# Fitting an antibody to the charged helices of a hemerythrin family protein

The site on this hemerythrin family protein posed a problem of mixed chemistry. Its helices displayed arginines beside acidic side chains, with aromatic and aliphatic patches among them. A binder had to cover the nonpolar surface while pairing charges whose neighbors often had the opposite sign.

Target sequence: MLINEWTPSLEIGVGEMDQDHRVLFDLLQRIQHADEQGDFEEAKRVLEELHGYTEWHFAREEALMRIHRYEFAAEHRDEHRRLSEQVAHMQDELAHDHLMPHDIATFMQRWLVNHIAGADRHAGEAIARSRSARERGTVNEAGRSD

Starting antibody Fv: VH: QVQLQESGPGLVKPSETLSLTCTVSGFSINNRFVHWVRQAPGKGLEWLGVIDRDGETLYNTPFTSRLTISVDTSKNQFSLKLSSVTAADTAVYYCARIDKKGREHWGQGTLVTVSS VL: EIVLTQSPDFQSVTPKEKVTITCRASQSVSTYLHWYQQKPDQSPKLLIKHASTLMSGIPSRFSGSGSGTDFTLTINSLEAEDAATYYCQQDDDSPLTFGQGTKLEIK

Predicted starting complex, target first:
Amino acid sequence: MLINEWTPSLEIGVGEMDQDHRVLFDLLQRIQHADEQGDFEEAKRVLEELHGYTEWHFAREEALMRIHRYEFAAEHRDEHRRLSEQVAHMQDELAHDHLMPHDIATFMQRWLVNHIAGADRHAGEAIARSRSARERGTVNEAGRSD
Amino acid sequence: QVQLQESGPGLVKPSETLSLTCTVSGFSINNRFVHWVRQAPGKGLEWLGVIDRDGETLYNTPFTSRLTISVDTSKNQFSLKLSSVTAADTAVYYCARIDKKGREHWGQGTLVTVSS
Amino acid sequence: EIVLTQSPDFQSVTPKEKVTITCRASQSVSTYLHWYQQKPDQSPKLLIKHASTLMSGIPSRFSGSGSGTDFTLTINSLEAEDAATYYCQQDDDSPLTFGQGTKLEIK
Repeated sequence: MLINEWTPSLEIGVGEMDQDHRVLFDLLQRIQHADEQGDFEEAKRVLEELHGYTEWHFAREEALMRIHRYEFAAEHRDEHRRLSEQVAHMQDELAHDHLMPHDIATFMQRWLVNHIAGADRHAGEAIARSRSARERGTVNEAGRSD
Repeated sequence: QVQLQESGPGLVKPSETLSLTCTVSGFSINNRFVHWVRQAPGKGLEWLGVIDRDGETLYNTPFTSRLTISVDTSKNQFSLKLSSVTAADTAVYYCARIDKKGREHWGQGTLVTVSS
Repeated sequence: EIVLTQSPDFQSVTPKEKVTITCRASQSVSTYLHWYQQKPDQSPKLLIKHASTLMSGIPSRFSGSGSGTDFTLTINSLEAEDAATYYCQQDDDSPLTFGQGTKLEIK
């Protein structure tokens, strides 16, 4: 299978991020399915949806890293920016028929798996520790009351 | 299509608390974070803080003692409260977020005037 | 806190000319510098993200460049509708900060 299924081993322990990662993998699977059916226009539509969702997901991860004062947020954001730039370049290539939607989806899936296993896991562990410390220290540090 | 709308009282007396809401609309209710920004008349933009849907916040340092940003997920609303206001808190208040298509949206803003 | 200093504060400009606005950060923000346009009585509008990425729907006469501490917004062939206040904004570090603004007027 050119596009891997999402598996529980990709969980990083931050519900918001894990939820988004599942959506991203579902979109990648939809592109592969459209490609297998020869439905080039559907593959392009889902690819546009994947790109928009990816940008939204990066904004959410970066907000979480900011809220939790994650030490390596700058390096993590650099990974996001480099993907966004590469996808923009590949979309230009697609517009000139130098690539197929499948080529972009395969690249993004490989990138996403590596990013989750590395940068996202490290951030997720730090965010989980920060949340635990906030709950032990005070109920109002994050502006929440319970 | 308008996806964010700020609302509030418009006029607040000194030493009181200003309260604002930001209502998010659209088919998607997965709004996970909102920034609050204000702009005093004739002045530049000032970031106040950010909140995610789960209510975790980060405030700009000068506001940490007076500012509360909160969320009511059942109403799809974010709220801002700023206590002990003075004339310096007179501003247009904005909420802003990124949508699922990766586009940034700002509300129209709401003017709050602090006056006796 | 990262201070962003824009130059000039104000510029009166003839239509169709090239306009350059600069933004200097008090420390490196890498490429995490963004440009906003704000017309009178309107909310800010994101023009350029990450120093140089033009947002969808923004005219190609707008461009951005720079990294680290020195950034430039360029408007090639100014149009009358470009009369506005322009802000740079960084989100490399908290708190998020804006430049003081550059007001462009049409001669």

All structures and outcomes here came from computational prediction, and no binding was measured. Each mutant was built on the best design so far, called the reference, and compared with it. Binder residues are marked VH or VL, and numbering runs sequentially along each chain rather than following an antibody scheme.

## The loops facing target Glu16, Arg66 and Asp78

The first mutant combined VH Asp52Lys/VL Ser94Asp. VH Asp52 had rested against target Leu64, near the like charge of target Glu16, while VL Ser94 had hydrogen-bonded to target Arg66. Predicted binding deteriorated versus the reference. The mutant could not be placed reliably on the target, so neither swap could be singled out, and the pair was dropped.

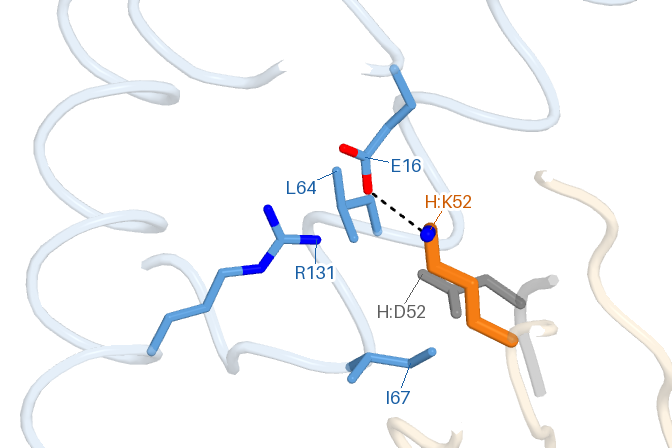
VH Asp52Lys is shown with target Glu16, Leu64, Ile67 and Arg131, with the old side chain gray, the new one orange and target residues blue. The close-ups each come from a single predicted structure, whose polar contacts are dashed; the text follows the consensus of the predictions, so the two can differ.

VH Asn30Gly/VL Ser94Tyr replaced an asparagine that grazed target Trp56 and the serine bonded to target Arg66. Modelled binding strength seemed far lower than for the reference. No dependable arrangement of the complex emerged. Glycine may have loosened its loop, or tyrosine may have crowded the arginine, but the two effects were not separated.

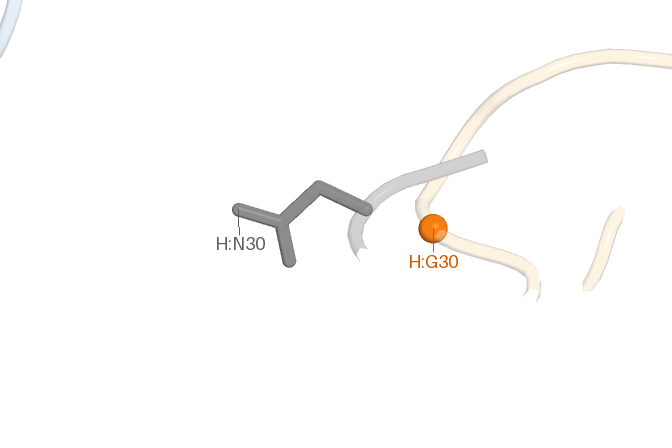
VH Asn30Gly is shown with no target residue near enough to be drawn.

VL Tyr32Arg changed a ring that lay against target Arg77 and hydrogen-bonded to its backbone, as well as to the backbone and side chain of target Asp78. With this swap, computed affinity decreased sharply relative to the reference, and the binder's position became uncertain. Arginine probably gave up the fit of the ring and hydroxyl while bringing positive charge toward target Arg77.

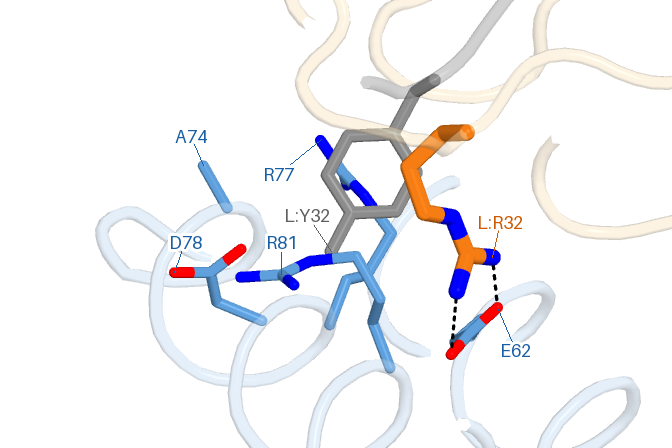
VL Tyr32Arg is shown with target Glu62, Ala74, Arg77, Asp78 and Arg81.

VH Arg53His altered a CDR-H2 residue that had no consistent contact with the target. After the swap, the binder showed a predicted gain in affinity over the reference. The histidine settled against target Glu16, suggesting that a compact ring fitted this spot better than a long, flexible chain. This mutant became the reference.

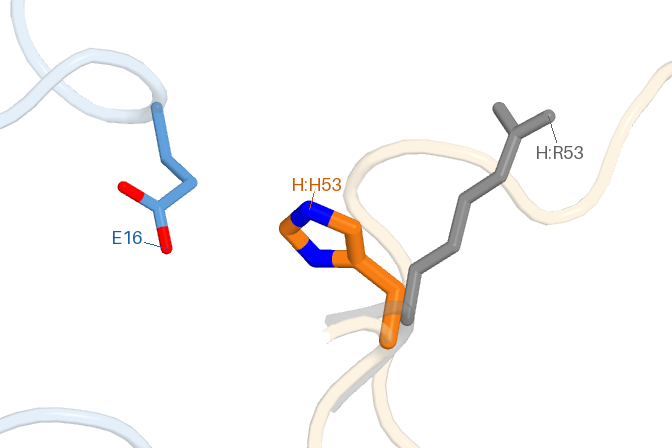
VH Arg53His is shown with target Glu16.

VL Ser30Lys lengthened a CDR-L1 side chain that also lacked a steady partner. Predicted binding improved over the reference, and the swap was kept. The lysine only brushed target Ala74 and Asp78, so attraction to the nearby acid was a plausible reason, although no firm salt bridge appeared.

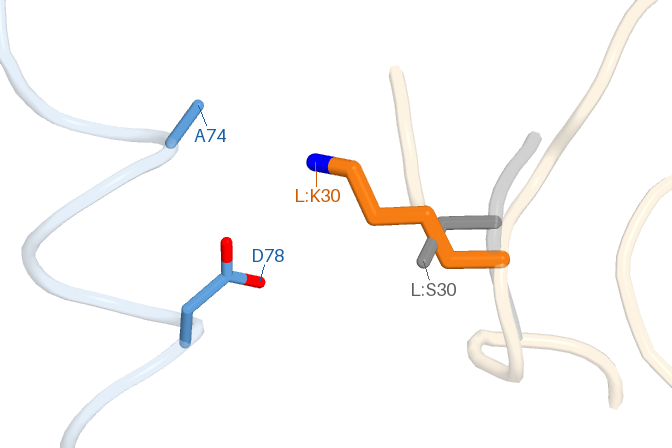
VL Ser30Lys is shown with target Ala74 and Asp78.

## Around target Arg60, Arg66 and Arg131

The next mutant was VH Arg32Gly/VL Ser94Asp. VH Arg32, close to target Arg60 in the starting design, had no stable contact in the reference, and VL Ser94 still hydrogen-bonded to target Arg66. Computed binding strength seemed higher than for the reference, and both swaps were carried forward.

The glycine lightly touched target Trp56 and Arg60, while the aspartate lay against target Arg66 and formed a salt bridge with it. Either that pairing or the removal of positive charge near target Arg60 could have helped. Since VL Asp94 was accommodated here, the first mutant's loss may have come from VH Lys52, though the backgrounds differed.

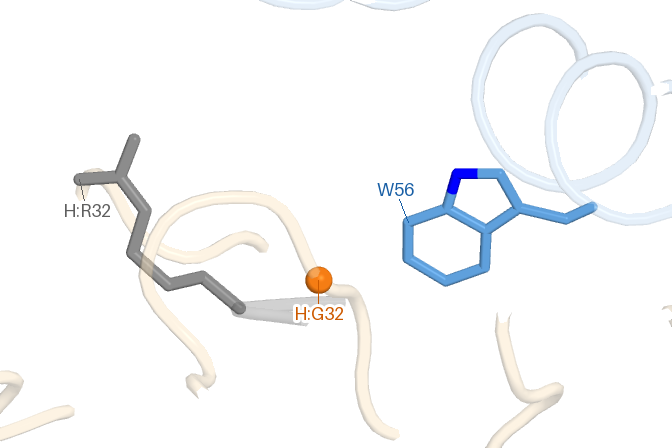
VH Arg32Gly is shown with target Trp56.

VH Gly32Glu/VL Asp94Phe replaced both that lightly touching glycine and the aspartate paired with target Arg66. Modelled affinity decreased greatly relative to the reference. The glutamate merely grazed target Trp56, and the phenylalanine scarcely reached target Arg66. Contacts also shifted elsewhere: VL Lys30 gained a salt bridge to target Asp78, for example, while VH Asp52 lost one to target Arg131. Losing the acid at VL 94 was a likely contributor, but it was not tested alone.

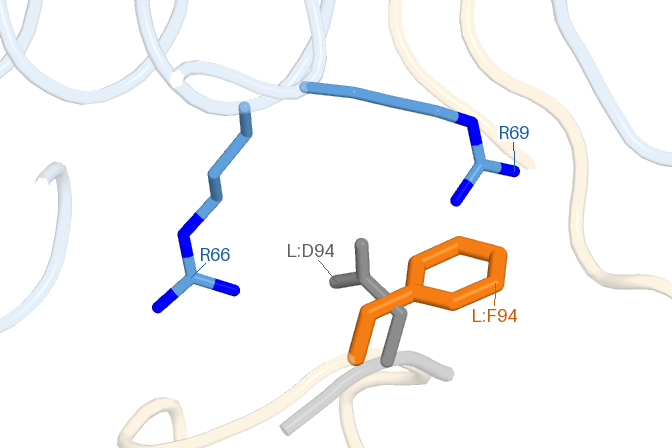
VL Asp94Phe is shown with target Arg66 and Arg69.

VH Asp54Ser removed an acid that bridged to target Arg131 but also sat near target Glu16. After the swap, the binder showed predicted affinity on a par with the reference, which was retained. Serine made only glancing contact with target Arg131, and VL Lys30 paired with target Asp78. That pairing and the relief of repulsion may have offset the lost attraction.

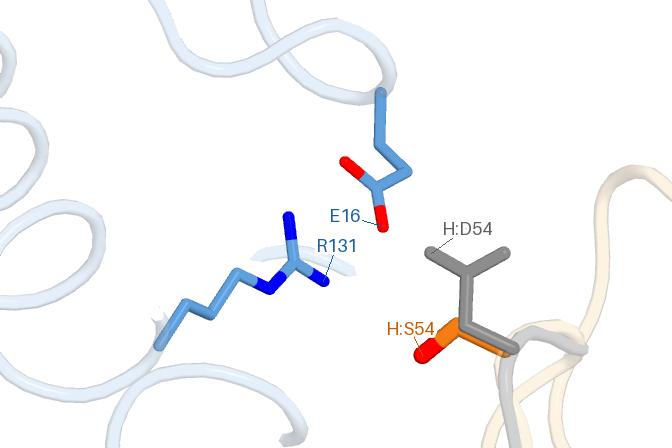
VH Asp54Ser is shown with target Glu16 and Arg131.

VL Leu96Arg exchanged a CDR-L3 leucine that leaned on target Arg66. Predicted binding held steady versus the reference, and the swap was not kept. The new arginine put like charge beside target Arg66, and VL Asp91 lost its salt bridge to target Arg77. VL Lys30 paired with target Asp78 but also approached target Arg77. These mostly unfavorable changes did not explain the even result.

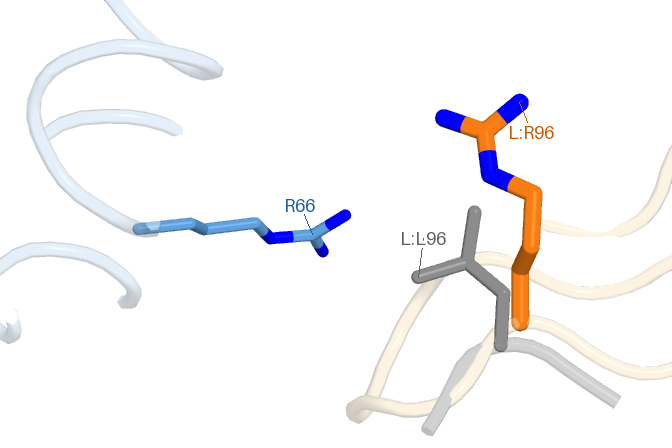
VL Leu96Arg is shown with target Arg66.

## Target Trp56, Ile67 and the surrounding surface

In VH Phe27Tyr/VH Leu58Tyr, the original phenylalanine had contacted target Trp56, and the leucine had covered target Arg66 and Ile67. Computed binding strength seemed level with the reference, which stayed in place. VH Tyr27 only skimmed the tryptophan, whereas VH Tyr58 kept the leucine's partners and reached target Arg69. VH Trp47 also met target Arg66. The swaps may have cancelled out, or each may have mattered little.

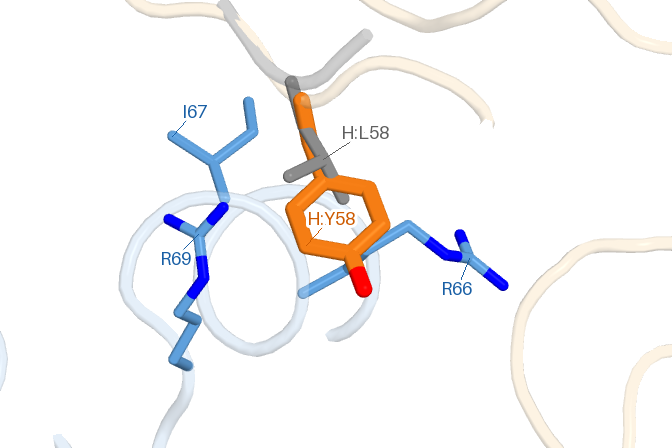
VH Leu58Tyr is shown with target Arg66, Ile67 and Arg69.

VL His50Gln replaced a CDR-L2 ring resting on target Arg81. Modelled affinity roughly matched the reference, and histidine was retained. Glutamine made only faint contact with that arginine, suggesting that close packing there contributed little.

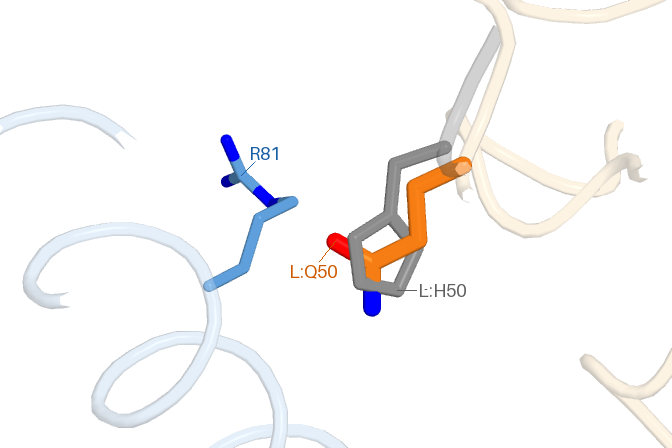
VL His50Gln is shown with target Arg81.

VH Asp99Val changed a CDR-H3 residue that just grazed target Trp56. After the swap, the binder showed a large loss in predicted affinity relative to the reference. Valine grazed the same tryptophan, so the contacts offered no explanation. The aspartate may have supported a loop shape that a branched, nonpolar side chain could not.

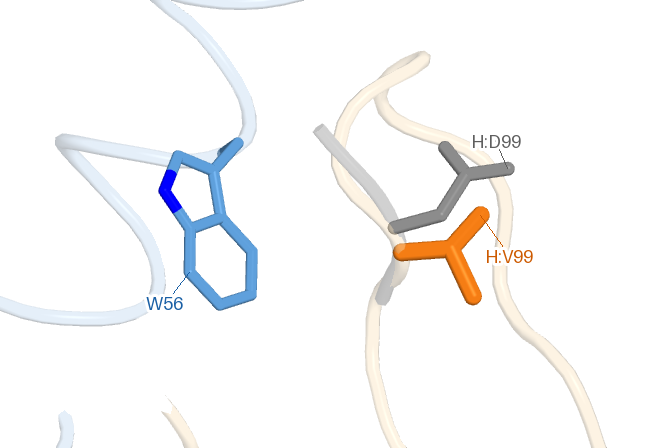
VH Asp99Val is shown with target Trp56.

VH Leu58His returned to the leucine lying against target Arg66 and Ile67. Computed binding held steady versus the reference, so leucine stayed. Histidine kept both partners, while VH Trp47 gained packing against target Arg66 and VL Asp94 lost it. Together with the tyrosine mutant, this suggested that several sizeable side chains could cover the patch.

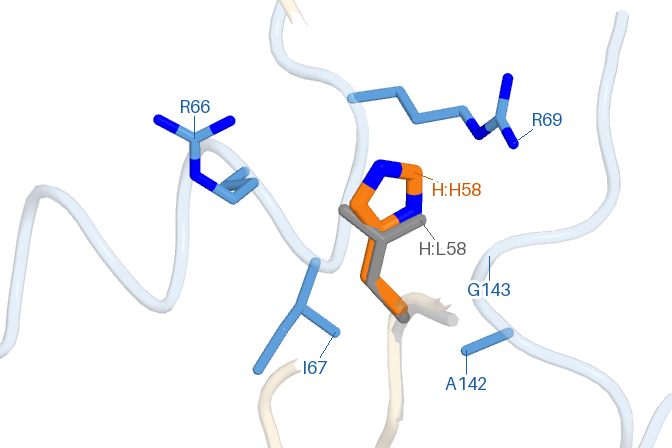
VH Leu58His is shown with target Arg66, Ile67, Arg69, Ala142 and Gly143.

VH Phe33Leu/VH Ile98Tyr changed a phenylalanine set against target Arg60 and Ala63 and an isoleucine set against target Trp56 and Ala59. Predicted binding strength seemed far lower than for the reference. Both replacements kept the same partners, leaving the loss unexplained by contacts alone. The shallow surface over the alanines may have demanded particular shapes, but neither swap was isolated.

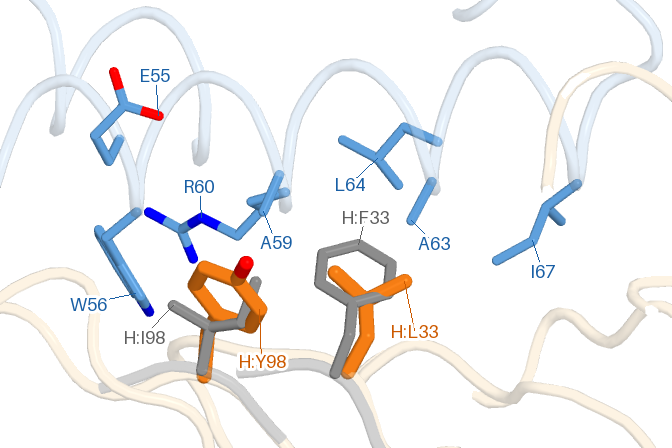
VH Phe33Leu/VH Ile98Tyr is shown with target Glu55, Trp56, Ala59, Arg60, Ala63, Leu64 and Ile67.

In VH Lys100Tyr/VL Met55Gln, the lysine had lain along target Tyr53 and Trp56, with a hydrogen bond between its backbone and that of target Tyr53. The methionine had no lasting target contact. With these swaps, computed affinity increased relative to the reference, and both were kept.

VH Tyr100 preserved the lysine's contacts, and VL Gln55 remained without a partner. Elsewhere, VL Lys30 formed a salt bridge with target Asp78, and VL His50 hydrogen-bonded to target Arg81. An aromatic ring plausibly suited this aromatic patch better than lysine did, although an indirect effect of the glutamine could not be excluded.

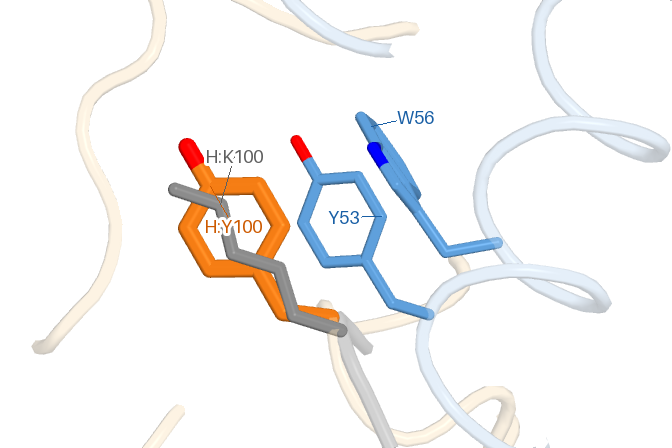
VH Lys100Tyr is shown with target Tyr53 and Trp56.

## The interface as a whole

The best design carried VH Arg32Gly/Arg53His/Lys100Tyr and VL Ser30Lys/Met55Gln/Ser94Asp. Its predicted binding was far better than that of the starting design, and its interface was modelled with confidence.

Final sequence: VH: QVQLQESGPGLVKPSETLSLTCTVSGFSINNGFVHWVRQAPGKGLEWLGVIDHDGETLYNTPFTSRLTISVDTSKNQFSLKLSSVTAADTAVYYCARIDYKGREHWGQGTLVTVSS VL: EIVLTQSPDFQSVTPKEKVTITCRASQSVKTYLHWYQQKPDQSPKLLIKHASTLQSGIPSRFSGSGSGTDFTLTINSLEAEDAATYYCQQDDDDPLTFGQGTKLEIK

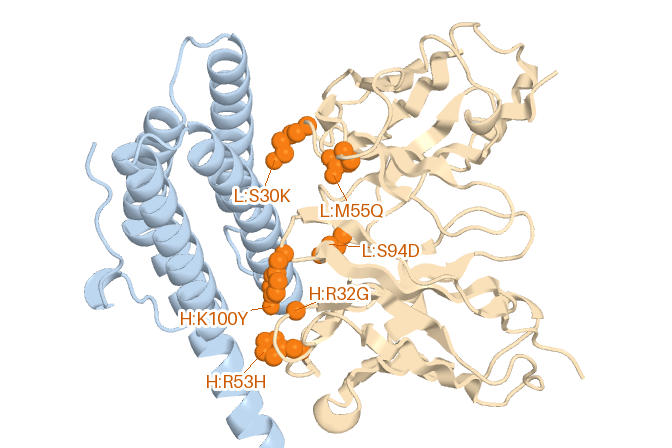
The whole final complex is shown with the target pale blue, the binder pale orange and the side chains that differ from the start as orange spheres.

The predictions favored a nonpolar center, with VH Phe33, Ile98 and Tyr100 covering the target helix from Tyr53 to Ala63. Around it they favored locally matched charges: acids at VH 52 and 56 for target Arg131, acids at VL 91 and 94 for target Arg77 and Arg66, and lysine at VL 30 for target Asp78. They also favored the ring and hydroxyl of VL Tyr32, a compact histidine at VH 53, and aspartate at VH 99 despite its faint contact. VH 54 and 58 and VL 50 and 96 tolerated the alternatives tried.

The clearest swaps to avoid were arginine at VL 32 and valine at VH 99. With less certainty, because the swaps came in pairs, the predictions also disfavored lysine at VH 52, bulky aromatics at VL 94, and reshaping VH 33 and 98 together.